Client: Which surface does my minibinder cover on its target, a flavin reductase family protein from an unclassified Salinisphaera?

Target: MRQENLAYASSLAQPRVDGDLFRRCVSRFATGVTVVTVGDTQHGFHGTTANSFVSVSLAPPTVLISLKPGRMHDLIRRAGRYGISILNDNQKDLSSHFAGQRDPGRSCGIDRHIDVPILKDSMAHLICELTSTVNVHDHTLFIGEVIGCDHQEASPLIFYGSEYANLNAAG

Starting binder, 81 residues: NEEEENEELLEHAYQLRSMIEEDYDEAPEDVQRAFRRFLRALERFEEDPSEESRERLRERIEELIRLAREFYAENPEDRIQ

Co-folded model of the target and the binder:
């Protein structure tokens, strides 16, 4: 209760840094793009696009993703396992779909490994087992051990300046 | 072949169900009704696969997609986490 009261009071305080300026600053950090996926109990799956991916540890192999509260947040906690697909530069539309520009006419190609869905043809995929979570204001850090992974040769989809880009467009 | 077509149809149906379930309470009434009709057609096809049940499911999927596209077009969000 005391911790929650401090967090609530803190959330009402005016930020020291302008939010738009902060967003512009962090957008200078170019990233790849991932889709985090989790299966449901009825043969479907759910996904969300994220660039908050961090490789944390090599031994054991450990990754981190930051997500807002929502359906994916709840599904990962309940399932205990999830997929991370690292997208290639031909998968921009797939990224937009799972980022909220949903197209109900789209049927995504998926593979399932130990009932964990991943997106077909991605540059790499990771099968993750949730080991811990950390609540940070309006986000939760999901920390997972990688229990399976593979990759293939492809050019990455890049996110920079709040826009999609390609690694080798200029050479 | 028919088996591959049924698998593709089911895969699309399962993904569509997962998507609309997430937004069901926020969706307009016509999308909600189309979704319920789609769910019944999906269940029937799963229980008794036939040419008739497959075509019924395909029709419900097409109707649901048309209505849901209008809903999602009015509520776009491009947010990467």

Consultant: It covers the target loop from Gly100 to Cys108 and neighbouring strands and loops. Binder helices 1 and 3 surround target Pro104, while the binder's tail runs along target Thr48 to Ser52. The structures and all effects on binding come from computation, not experiment.

Client: True or false: the R17E+A68P variant binds less tightly than the parent, meaning the best design so far.

Consultant: True, it is predicted to bind less tightly. Binder Glu17 loses arginine's hydrogen bond to the target Gln42 backbone, and binder Pro68 loses alanine's contact with target Pro104. Proline may also distort helix 3, though the mutations' effects cannot be separated. The starting design remains the parent.

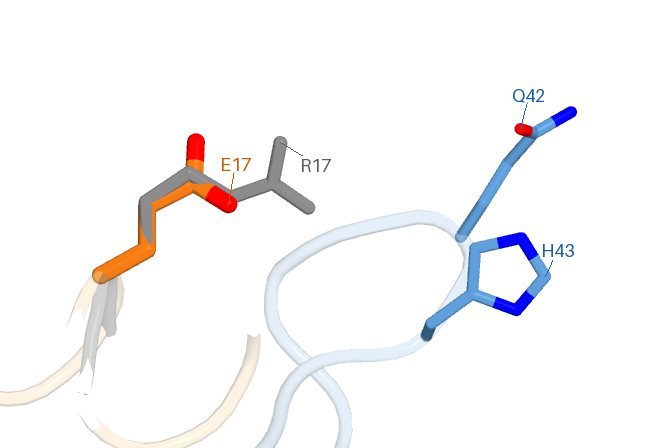
R17E beside target Gln42 and His43, with the old side chain gray, the new one orange and target residues blue. Here and below, any dashes link polar atoms that lie close in one sampled model; only those that persist from model to model count as bonds in the text.

Client: Describe how Y72R+R79K binds compared with the parent.

Consultant: More weakly, in the prediction, so it is dropped. In helix 3, binder Tyr72 lies against target Arg102 and Pro104; arginine keeps only Pro104, and binder Asp23 loses its salt bridge to Arg102. Added positive charge may be unwelcome there. The tail's Lys79 preserves the backbone hydrogen bond to target Ala99.

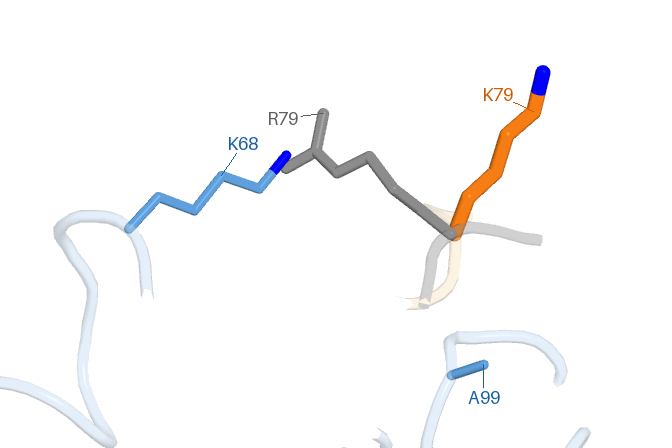
R79K with target Lys68 and Ala99.

Client: Does M19F+Y72F cost us anything in binding?

Consultant: Yes, predicted binding falls, and the parent stays. On helix 1, Phe19 keeps methionine's contacts and adds target His97, but binder Phe72 only grazes target Arg102 and Pro104. Either the missing hydroxyl or the bulkier residue 19 could loosen that fit.

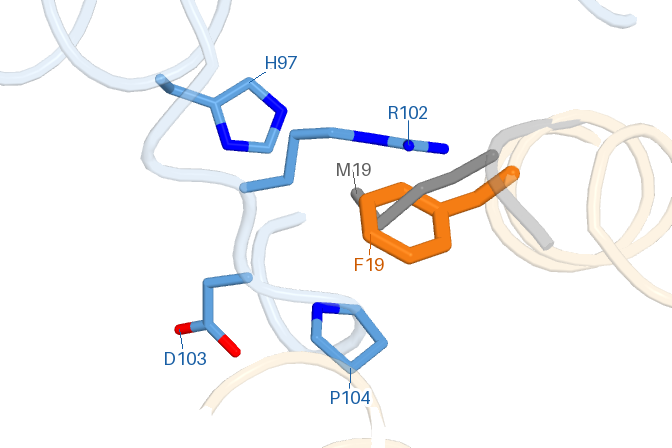
M19F with target His97, Arg102, Asp103 and Pro104.

Client: Should I expect S18R+M19L to boost binding?

Consultant: No, expect a large decline, so neither mutation is kept. Binder Arg18 replaces serine's hydrogen bond to target Asp40 with a salt bridge, but sits near target Arg71, which probably repels it. Binder Leu19 lacks methionine's contact with target Asp103, and binder Glu22 loses its salt bridge to target Arg102.

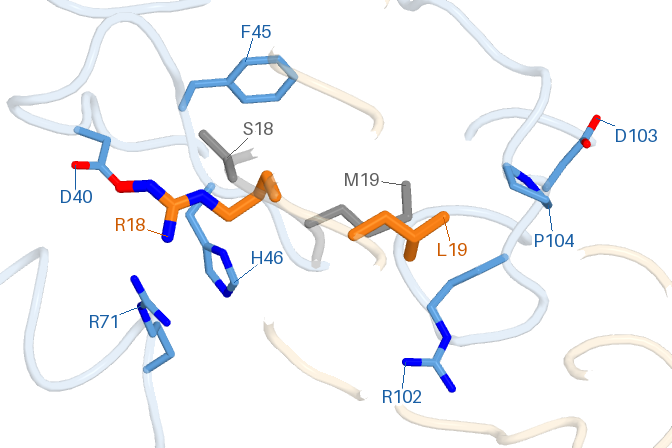
S18R+M19L with target residues including Asp40, Arg71, Arg102 and Asp103.

Client: True or false: H12F+D78P binds less tightly than the parent.

Consultant: False; computed binding is roughly equal, and the parent stands. Binder Phe12 gives up histidine's hydrogen bond to the target Pro104 backbone but touches target Arg106. In the tail, Pro78 keeps contact with target Gln101 and adds Ala99. The gains and losses may cancel.

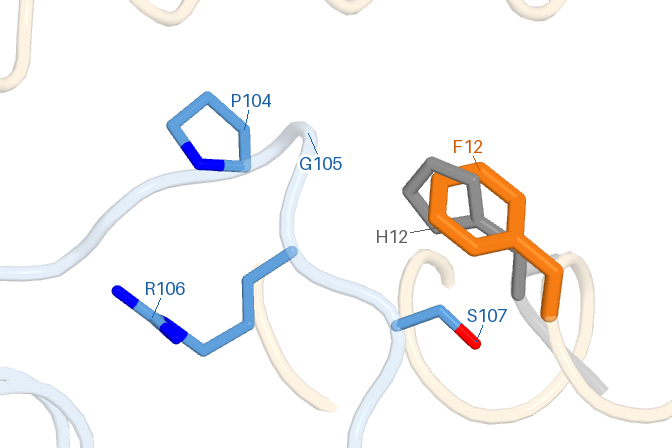
H12F along target Pro104 to Ser107.

Client: How does E22R+Y72K compare with the parent?

Consultant: It is modelled to bind more weakly and is set aside. Reversing the charge at binder position 22 turns a salt bridge with target Arg102 into a likely repulsion, and binder Asp23 loses its bridge too. Binder Lys72 still reaches Arg102 but, unlike the tyrosine ring, misses target Pro104.

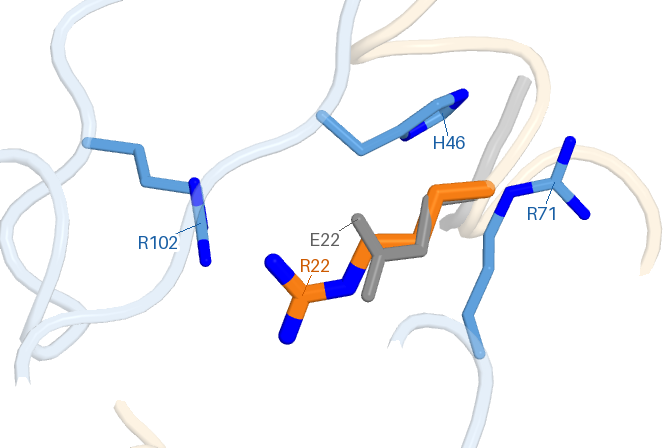
E22R with target His46, Arg71 and Arg102.

Client: Does Y14R+R79N cost us any binding?

Consultant: Yes, a loss is predicted, so we keep the parent. Binder Arg14 rests against target His43, as tyrosine does. Binder Asn79 loses the backbone bond to target Ala99, and binder Ile80 and Gln81 both leave target Ala50. A shifted tail may be the cost, but this step cannot assign it to either mutation.

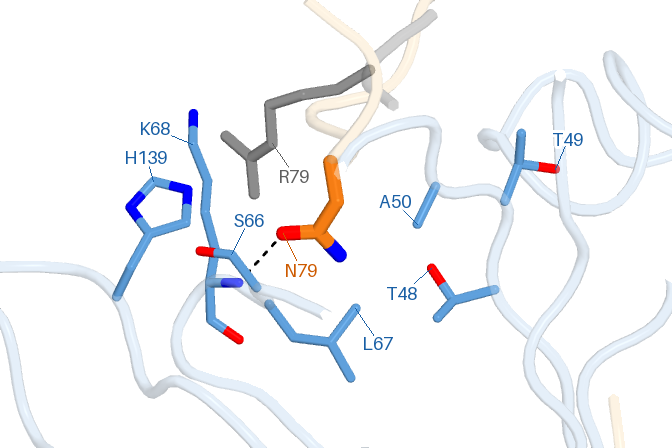
R79N near target Thr48, Thr49 and Lys68, with the old binder laid onto the new pose.

Client: Should I expect a boost from S18V+R79N?

Consultant: Yes, a boost is predicted, and this becomes the parent. Binder Val18 trades serine's hydrogen bond for packing against target Asp40 and His46, suggesting that a compact nonpolar group fits there. Binder Asn79 removes a positive charge near target Lys68, this time keeping the backbone bond to target Ala99. Either could contribute, and the gain comes despite binder Arg17 losing its bond to target Gln42.

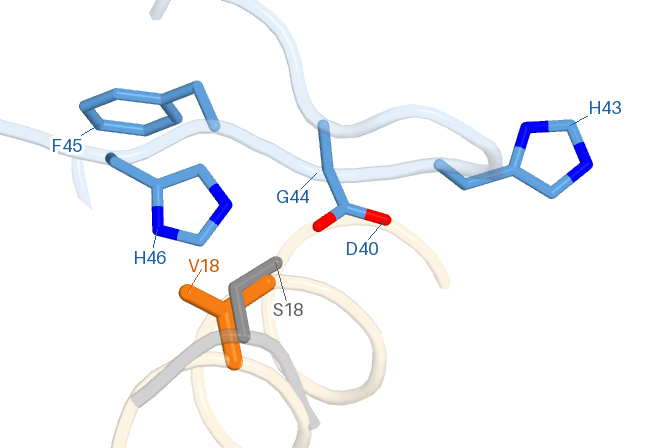
S18V with target Asp40 and His43 to His46.

Client: True or false: E11V+E22G binds less tightly than this new parent.

Consultant: True, by prediction, so it is dropped. Binder position 11 only brushes the target with either side chain. Binder Gly22 gives up most of glutamate's contact with target Arg71, and binder Asp23 loses its bridge to target Arg102. Glycine may also destabilize helix 1.

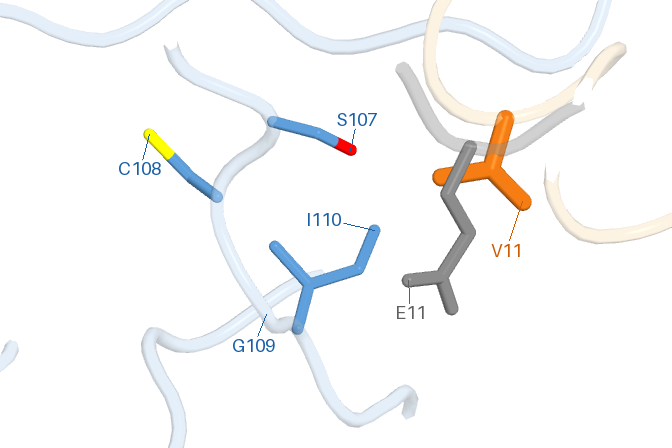
E11V near target Ser107 to Ile110.

Client: Describe how E8K+L16I binds relative to the parent.

Consultant: Its computed binding is weaker, and the parent stays. Binder position 8 has no lasting target contact either way. Binder Ile16 only skims target Pro104, where leucine sits firmly, perhaps because isoleucine branches closer to the backbone. The tail also loses contacts with target Thr49 and Ala50, for no evident reason.

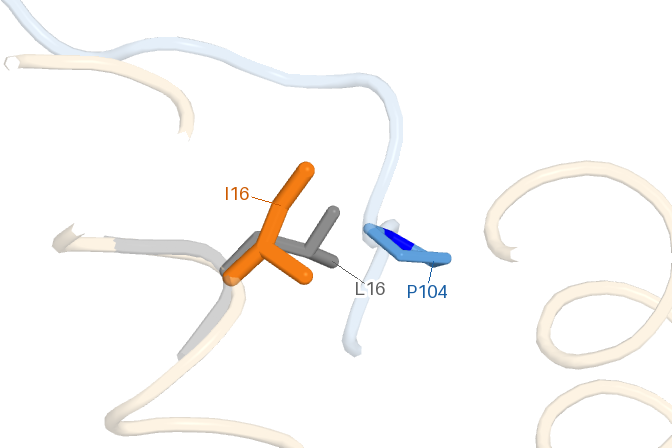
L16I beside target Pro104.

Client: Is there a binding cost to A68L+R69S?

Consultant: Yes, binding is predicted to fall, so neither is adopted. On helix 3, Leu68 touches target Pro104 as alanine does, while Ser69 loses arginine's salt bridge to target Asp103 and most of its Pro104 contact. Leucine could be crowding a tight spot, so the lost bridge need not be the cause.

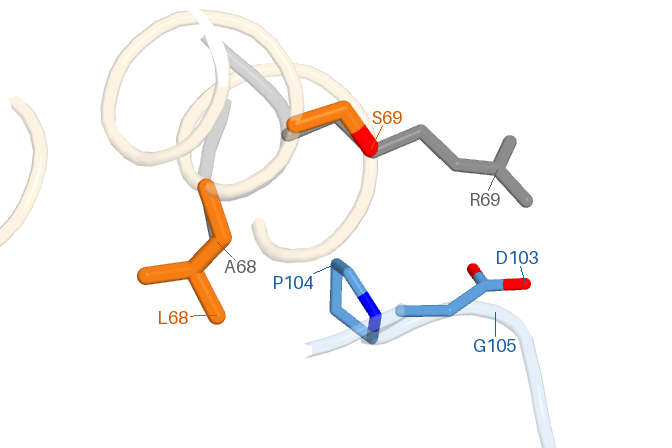
A68L+R69S with target Asp103, Pro104 and Gly105.

Client: Should I expect Q15L to boost binding?

Consultant: No, expect a decline; glutamine stays. Binder Gln15 lies against target Phe45 and Ser107 and hydrogen bonds to the target Cys108 backbone. Leucine adds contacts with target Phe98 and Arg106 but cannot make that bond. As a lone mutation, it suggests the polar link is worth more than the extra packing.

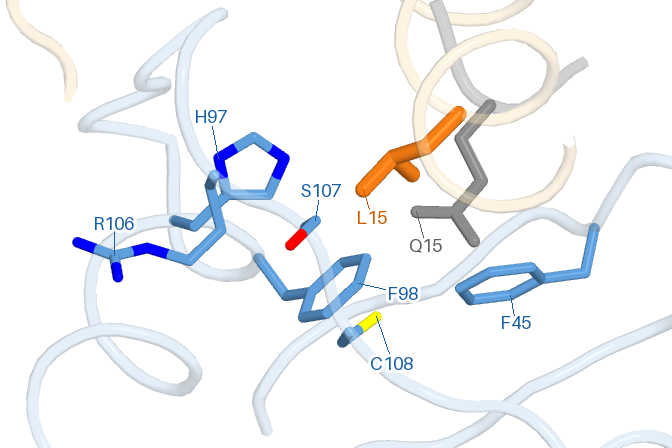
Q15L with target residues including Phe45, Phe98, Arg106 and Cys108.

Client: True or false: Y14T+R17N binds less tightly than the parent.

Consultant: True, modelled binding is weaker, and the parent is unchanged. Binder Thr14 still meets target His43, while binder Asn17 loses arginine's faint contacts. Binder His12 also loses its bond to target Pro104, and binder Val18 leaves target Asp40, so helix 1 may sit differently.

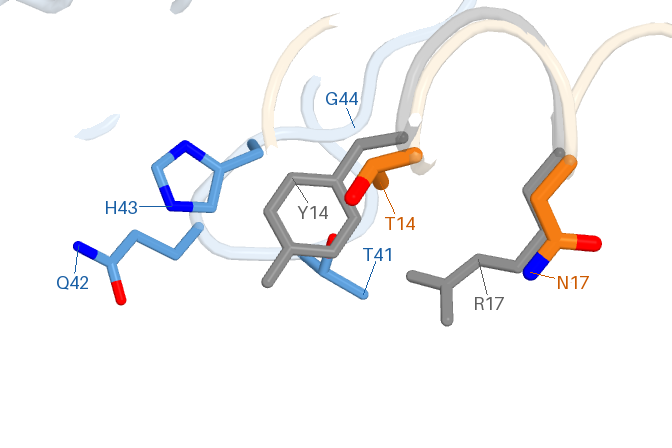
Y14T+R17N along target Thr41 to Gly44.

Client: How does R69T+E77K bind compared with the parent?

Consultant: About the same, in the prediction, so the parent stands. Binder Thr69 loses the salt bridge to target Asp103. The tail's Lys77 keeps the backbone bond to target Gly100 and adds one to Gln101. Unless that compensates, the bridge looks dispensable, which casts suspicion on leucine in the A68L+R69S step.

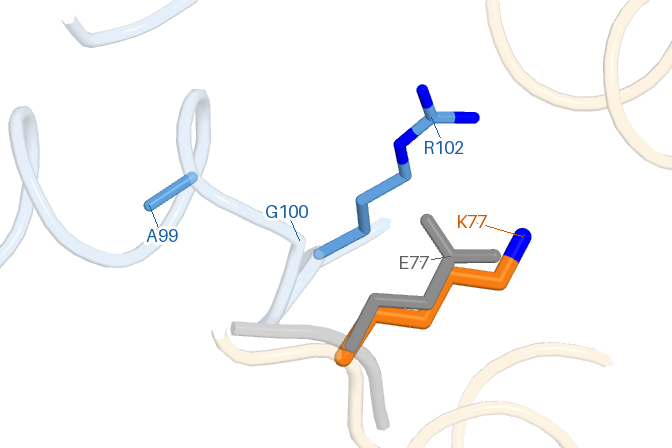
E77K with target Ala99, Gly100 and Arg102.

Client: Does P76A cost us anything?

Consultant: No, it gains predicted binding and becomes the parent. In the binder's tail, Pro76 hardly reaches target Gly100 and Gln101, whereas alanine settles against Gln101. Removing proline's rigid ring plausibly lets the tail follow the target loop more closely.

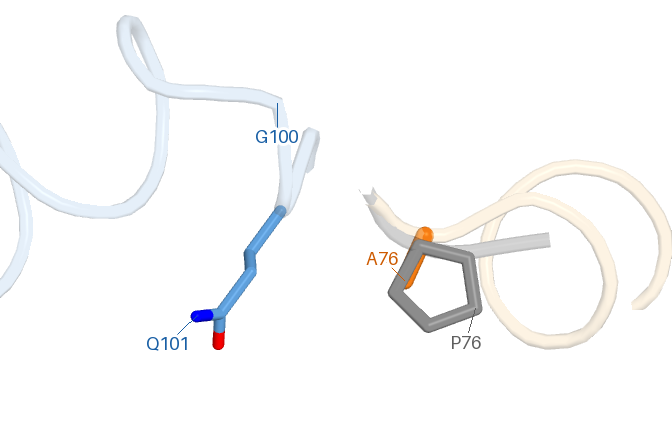
P76A beside target Gly100 and Gln101.

Client: Should I expect R56E+E77K to boost binding?

Consultant: No, expect essentially no change, and the parent stays. Binder position 56, in helix 3, makes no stable target contact with either charge. Binder Lys77 keeps glutamate's backbone bonds to target Gly100 and Gln101, which probably explains why its charge matters little.

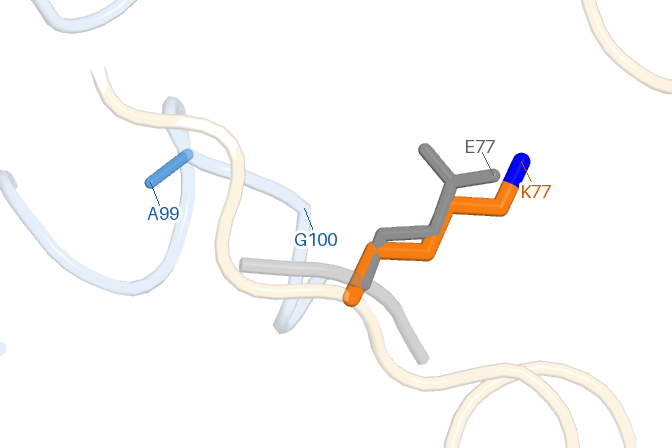
E77K with target Ala99 and Gly100.

Client: True or false: E70P+E77K binds less tightly than the parent.

Consultant: False; predicted binding is roughly equal, so the parent is retained. Binder position 70 stays off the interface, and binder Lys77 again preserves the backbone bonds. Proline can strain a helix, but no binding penalty is computed for this pair.

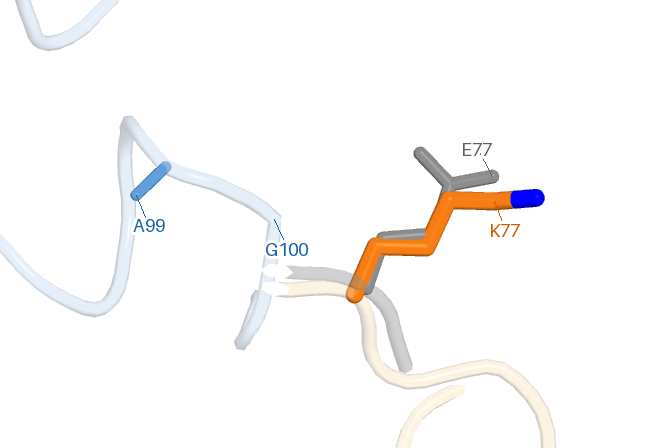
E77K beside target Ala99 and Gly100.

Client: Which design is best overall?

Consultant: The one carrying S18V+P76A+R79N. It is predicted to bind far better than the start, with a confidently modelled interface.

Its sequence: NEEEENEELLEHAYQLRVMIEEDYDEAPEDVQRAFRRFLRALERFEEDPSEESRERLRERIEELIRLAREFYAENAEDNIQ

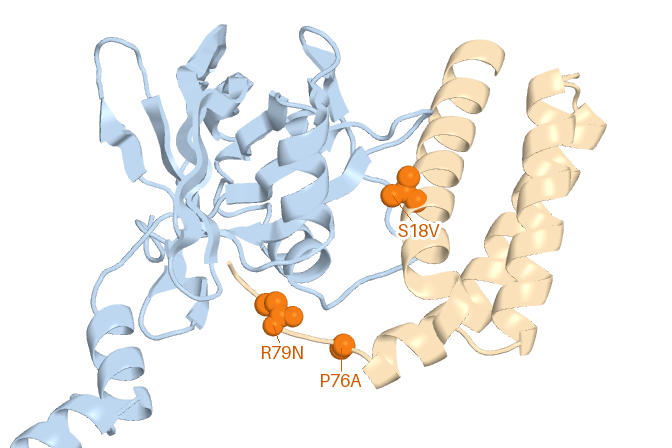
The whole final complex, with the target pale blue, the binder pale orange and side chains that differ from the start as orange spheres.

Client: What does this target want from a binder?

Consultant: The predictions favor a close fit around target Pro104, supplied by binder Leu16, Met19, Ile65, a small Ala68 and an aromatic Tyr72. On helix 1, they favor a hydrogen-bonding Gln15, a compact Val18, and acidic Glu22 and Asp23 facing the target's Arg71 and Arg102 patch. In the binder's tail, they favor alanine over proline at 76, backbone pairing through position 77 and a neutral Asn79. Binder Ile80, against target Phe159 and Tyr164, and the hydrogen-bonded binder Gln81 look like anchors but are untested.

Avoid positive charges at binder positions 18, 22 and 72, and avoid trading Gln15's hydrogen bond for hydrophobic contact. Binder positions 56, 70 and 77 appear tolerant. Only Q15L and P76A are isolated mutations, so the other preferences are inferred from pairs.